# Antibody variants against a Bradyrhizobium sediminis DUF2188 domain-containing protein

Target, the DUF2188 domain-containing protein or possibly one domain of it: MSIRRDTWYVAFRHPNGLPEAYARASRTFATELEAKQFAAERLVDGCDDVTAGTLNPHQPKRIIGSSQLPRWLGIDK

Starting antibody Fv, with its heavy chain (HC) and light chain (LC) each numbered sequentially: VH: EVQLVESGGGLVKPGGSLKLSCAASGFNFQIFHMSWVRQTPEKRLEWVAMIKPSKGATYYPDSVKGRFTISRDNAKNTLYLQMSSLRSEDTAMYYCARIDFYGALAYWGQGTLVTVSS VL: DIQMTQSPASQSASLGESVTITCLASQTISNWLAWYQQKPGKSPQLLIYAASNLADGVPSRFSGSGSGTKFSFKISSLQAEDFVSYYCQQSYSYPYTFGGGTKLEIK

All structures described here, and every gain, loss or lack of change in binding, were computed rather than measured.

## HC position 33 in CDR-H1

Trial 1 changed HC His33 to Phe, and computed binding went down. Both rings lay against target Glu41 and Val44, and the variant even gained a salt bridge between LC Asp56 and target Lys77, so the contacts did not explain the decline. The polar histidine may have been a better neighbor for the glutamate. The starting design remained the baseline.

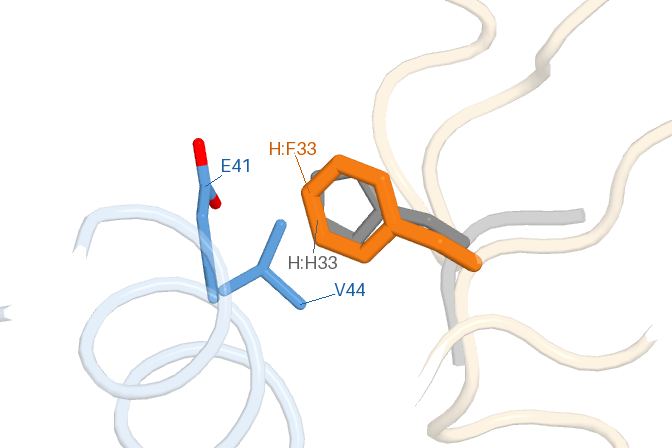
HC His33 to Phe beside target Glu41 and Val44, with the old side chain in gray, the new one in orange and target residues in blue. Here and below, any dashes link polar atoms that lie close in one sampled model; the text counts only contacts that most of the models share.

## CDR-H3 and its neighbors

In trial 2, HC Gly103 to Ala gave a design expected to be a stronger binder. The main-chain hydrogen bond from this position to target Val44 persisted, while LC Trp32 lost contact with that valine. Alanine is less flexible than glycine and may have steadied the loop in its bonding conformation. This design became the baseline.

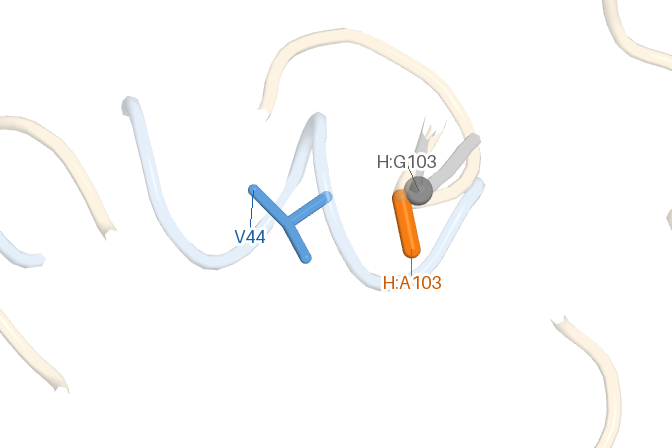
HC Gly103 to Ala, shown with target Val44.

Trial 3 changed HC Phe101 to Tyr and was superior by the score. Phenylalanine had touched target Leu43, Pro70 and Ile75, whereas tyrosine kept only Leu43 and Ile75. No new contact accounted for the gain, although a hydroxyl could suit a ring edge partly exposed to water. Tyr101 was carried forward.

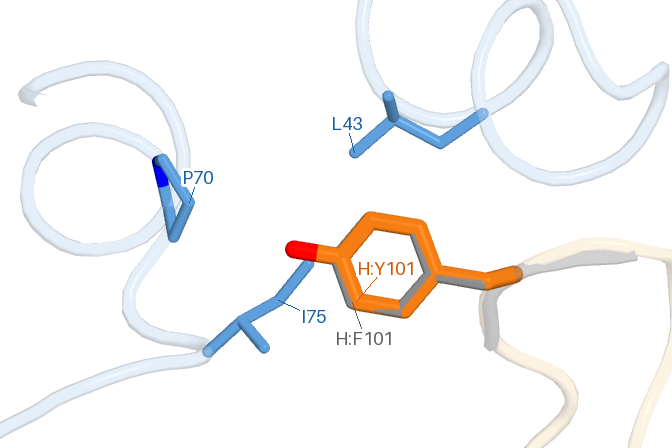
HC Phe101 to Tyr, shown with target Leu43, Pro70 and Ile75.

Trial 4 combined HC Tyr101 to Pro with LC Trp32 to Leu, and the result was expected to be a weaker binder. Proline still reached target Leu43 and Ile75. The smaller leucine, however, made no lasting contact where tryptophan had covered target Asp45 and Gly46, and HC His33 lost its contact with target Val44. Either change could have been responsible, and neither was kept.

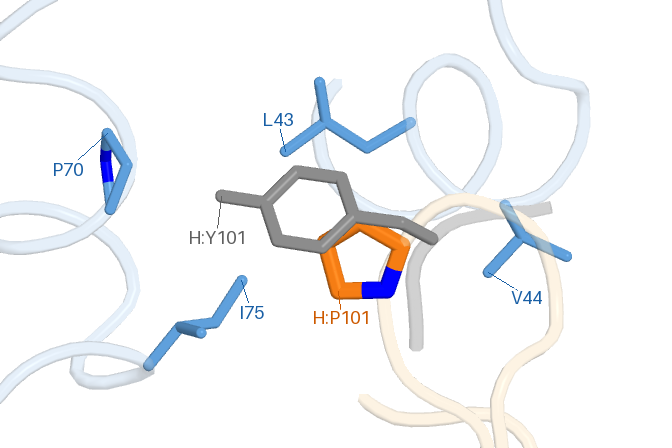
HC Tyr101 to Pro, shown with target Leu43, Val44, Pro70 and Ile75.

With HC Tyr101 to Leu in trial 5, computed binding went down sharply. Leucine touched target Leu43 but no longer reached Ile75. Hydrophobicity alone was apparently insufficient, and spanning both nonpolar target side chains seemed to matter. The baseline retained tyrosine.

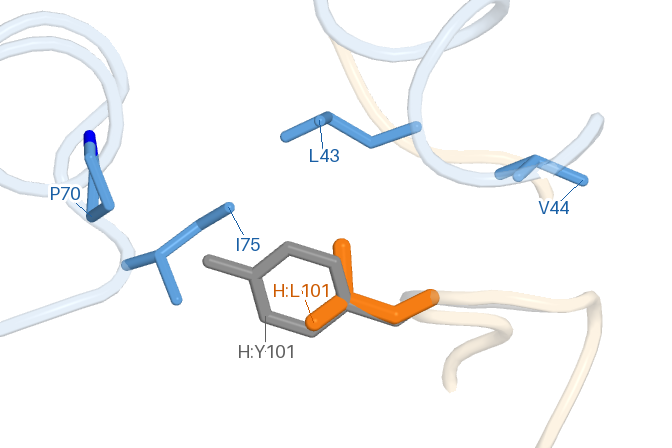
HC Tyr101 to Leu, shown with target Leu43, Val44, Pro70 and Ile75.

Trial 6 paired HC His33 to Phe with HC Asp100 to Glu and was about level with the baseline by the score. Phe33 preserved the contacts with target Glu41 and Val44. Asp100 had only grazed target Leu43, Val44 and Ile75, while the longer glutamate rested against Ile75. That contact may have offset the cost of Phe33 seen in trial 1, but the baseline had since changed and Glu100 was not tested alone. The pair was not adopted.

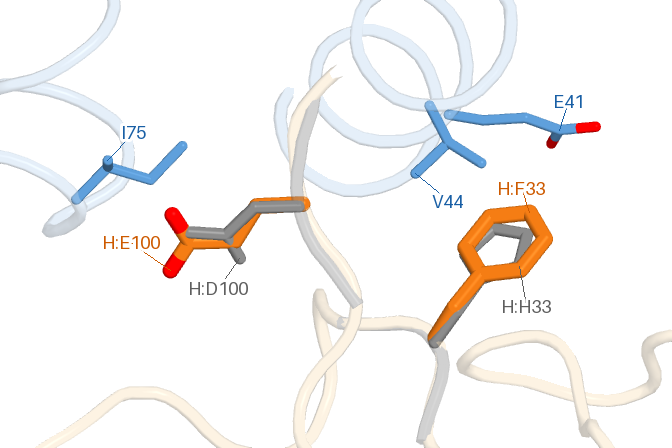
HC His33 to Phe and HC Asp100 to Glu, shown with target Glu41, Val44 and Ile75.

Changing HC Tyr101 to His in trial 7 produced a design expected to be a much weaker binder. Like leucine, the smaller and more polar ring kept target Leu43 but lost Ile75. The two large declines at this position thus shared a missing contact, which suggested that reaching Ile75 mattered more than simply having an aromatic ring. Tyrosine stayed.

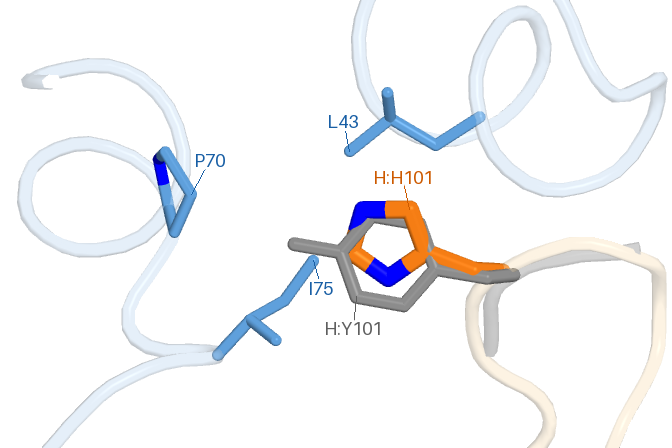
HC Tyr101 to His, shown with target Leu43, Pro70 and Ile75.

In trial 8, HC Ile99 to Val left computed binding essentially unchanged. Both branched, nonpolar side chains sat against target Val44, so the extra carbon of isoleucine appeared dispensable. The baseline kept Ile99.

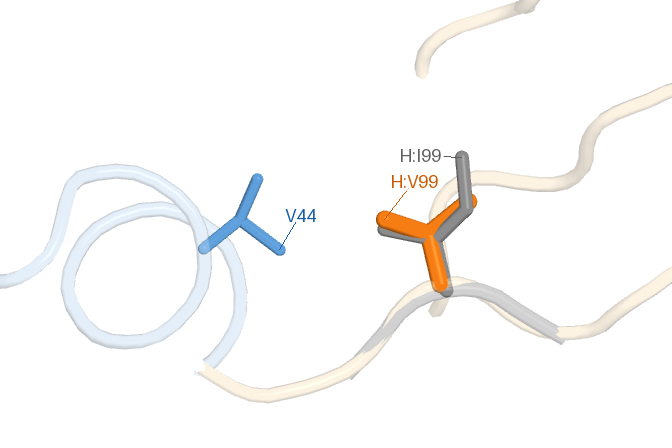
HC Ile99 to Val, shown with target Val44.

Trial 9, HC Asp100 to Ala, was expected to bind about as well as the baseline. Alanine brushed target Leu43 and Val44, as aspartate had, and lost only a marginal contact with Ile75. The carboxylate seemed to contribute little beside these nonpolar residues, but with no gain from its removal, Asp100 remained.

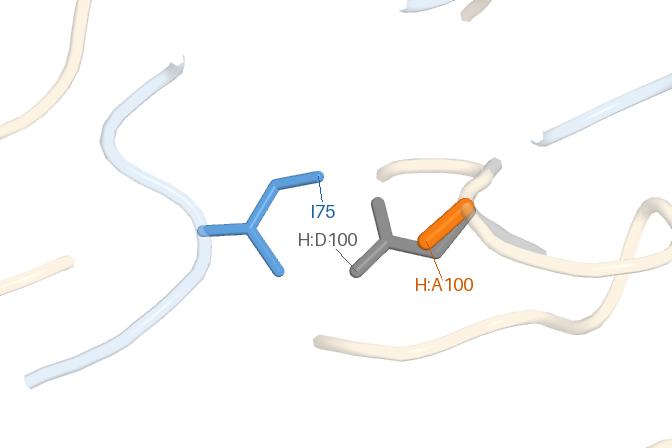
HC Asp100 to Ala, shown with target Ile75.

Trial 10 changed LC Trp32 to Phe, with no appreciable effect on the score. This CDR-L1 position kept its contact with target Asp45 and lost the one with Gly46. A single aromatic ring therefore appeared adequate, whereas the leucine of trial 4 had held neither contact. Tryptophan was retained.

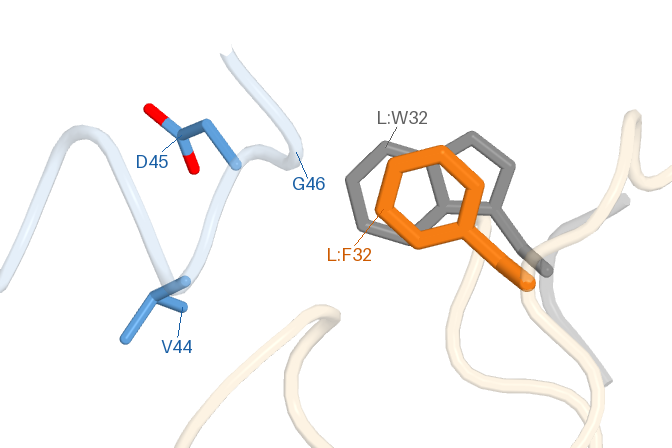
LC Trp32 to Phe, shown with target Val44, Asp45 and Gly46.

Computed binding went down in trial 11, which combined HC Ile99 to Val with HC Ala103 to Leu. Val99 still touched target Val44, and Leu103 added side-chain contact with it while preserving the main-chain hydrogen bond. Because Val99 alone had been neutral, leucine or its pairing with valine was the likely cause. The contacts showed no defect, though a branched side chain may have fitted awkwardly at position 103. Both changes were dropped.

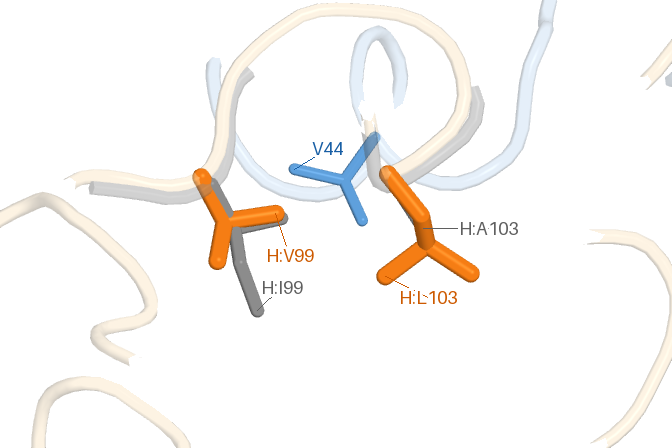
HC Ala103 to Leu and HC Ile99 to Val, shown with target Val44.

## CDR-H2 together with CDR-H3

Trial 12 changed HC Lys52 to Asn and HC Ile99 to Ser, and was inferior by the score. The short, neutral asparagine gave up lysine's salt bridge and scarcely reached target Glu41. The small, polar serine likewise lost nearly all contact with target Val44. HC Ser54 settled against target Gln37, evidently without compensating. The two losses could not be weighed separately, and the baseline stood.

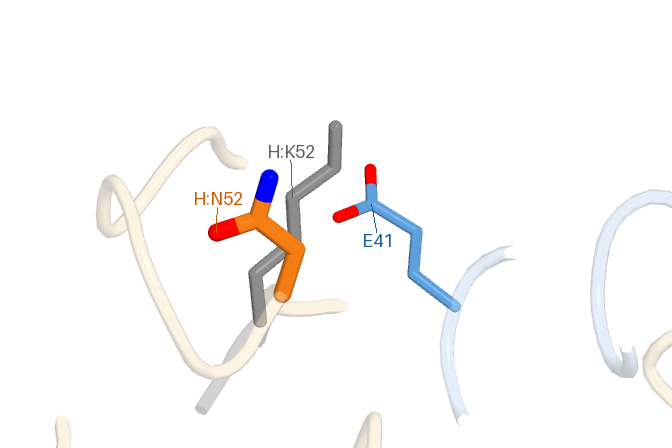
HC Lys52 to Asn, shown with target Glu41.

After HC Ser54 to Gln in trial 13, computed binding stayed about the same. Serine had made only glancing contact with target Gln37, whereas glutamine lay against it and formed a hydrogen bond. Such a bond may gain little if it replaces bonds to water and restrains a flexible side chain. The change was not kept.

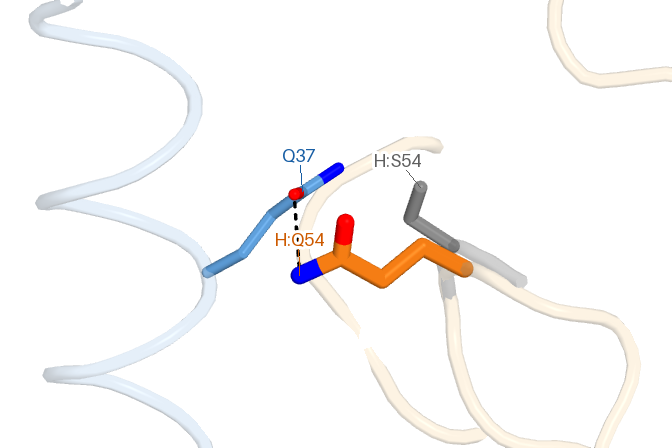
HC Ser54 to Gln, shown with target Gln37.

Trial 14 combined HC Ser54 to Val with HC Ala103 to Met, and this design was expected to be a stronger binder. Valine made fuller contact with target Gln37 than serine had. Methionine kept the main-chain hydrogen bond to target Val44 and added side-chain contact. Elsewhere in CDR-H3, HC Asp100 gained a main-chain hydrogen bond to target Val44 and contact with Ile75, and HC Tyr102 gained a hydrogen bond to the backbone of target Gly46.

Flexible, unbranched methionine may have let the loop seat more closely than leucine did, but neither change was tested alone, so the gain belonged to the pair. Both entered the baseline.

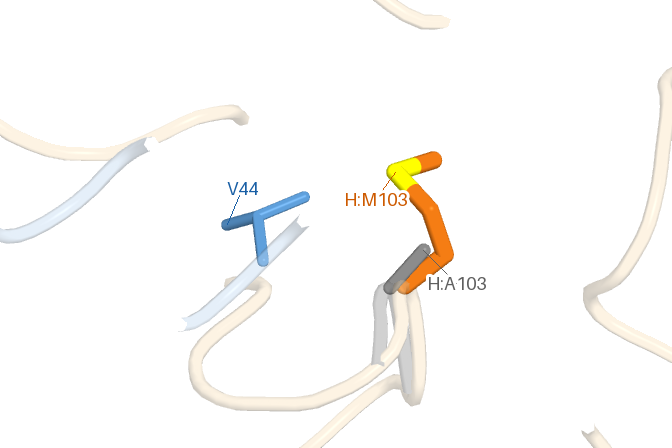
HC Ala103 to Met, shown with target Val44.

## LC position 56 in CDR-L2

Trial 15 changed LC Asp56 to Tyr and roughly matched the baseline by the score. Aspartate had placed a negative charge near target Asp76, while the neutral tyrosine rested against that residue. The lack of benefit suggested that any repulsion was weak, perhaps screened by water. Asp56 was retained.

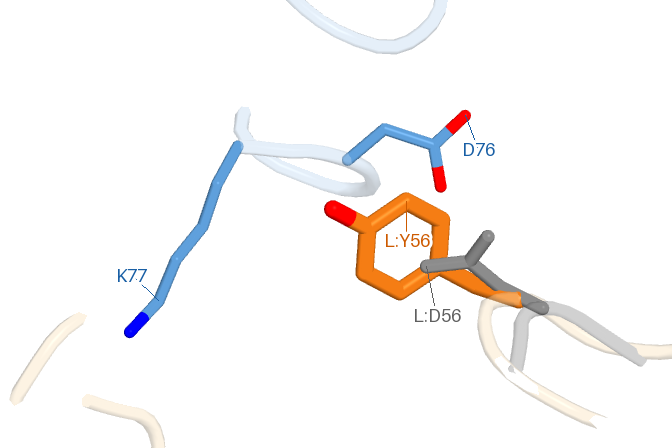
LC Asp56 to Tyr, shown with target Asp76 and Lys77.

## The complete interface

The best design was that of trial 14, which differed from the start by HC Ser54 to Val, HC Phe101 to Tyr and HC Gly103 to Met. It was expected to be a far stronger binder than the starting antibody, and its interface was predicted with confidence.

Final sequence: VH: EVQLVESGGGLVKPGGSLKLSCAASGFNFQIFHMSWVRQTPEKRLEWVAMIKPVKGATYYPDSVKGRFTISRDNAKNTLYLQMSSLRSEDTAMYYCARIDYYMALAYWGQGTLVTVSS VL: DIQMTQSPASQSASLGESVTITCLASQTISNWLAWYQQKPGKSPQLLIYAASNLADGVPSRFSGSGSGTKFSFKISSLQAEDFVSYYCQQSYSYPYTFGGGTKLEIK

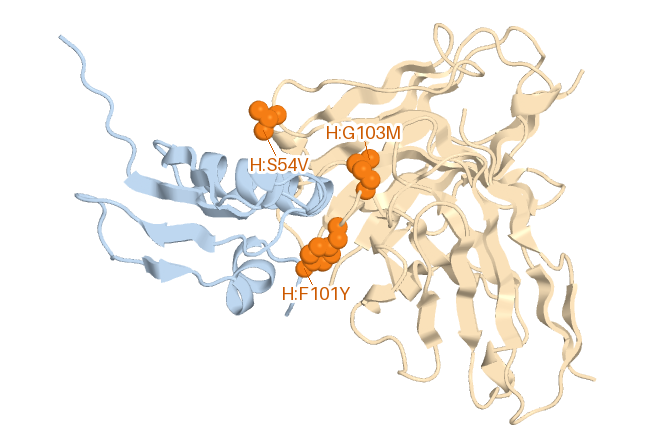
The whole final complex, with the target in pale blue, the antibody in pale orange and the side chains that differ from the start as orange spheres.

The predictions favored a CDR-H3 that hydrogen-bonded to the backbone of target Leu43, Val44 and Gly46 through HC positions 100, 102 and 103. At HC 101 they favored a side chain spanning target Leu43 and Ile75, with tyrosine the best of those tried. At HC 103, alanine was preferred to glycine, and methionine did better still when accompanied by HC Val54 against target Gln37.

Around this core, the favored designs kept isoleucine at HC 99 against target Val44, with valine about equivalent, and HC Lys52 and His33 beside target Glu41. An aromatic ring at LC 32 covered target Asp45. HC Gln30, Ile31 and Phe32 together contacted target Leu33, Lys36, Gln37, Leu73 and Ile75, but were never varied. The side chains at HC 100 and LC 56 appeared tolerant of change.

The predictions argued most strongly against leucine or histidine at HC 101, and also against HC Phe33 on its own. Less certainly, because they appeared only in pairs, they disfavored HC Leu103, HC Pro101 with LC Leu32, and HC Asn52 with HC Ser99. An added contact or hydrogen bond did not by itself ensure better computed binding.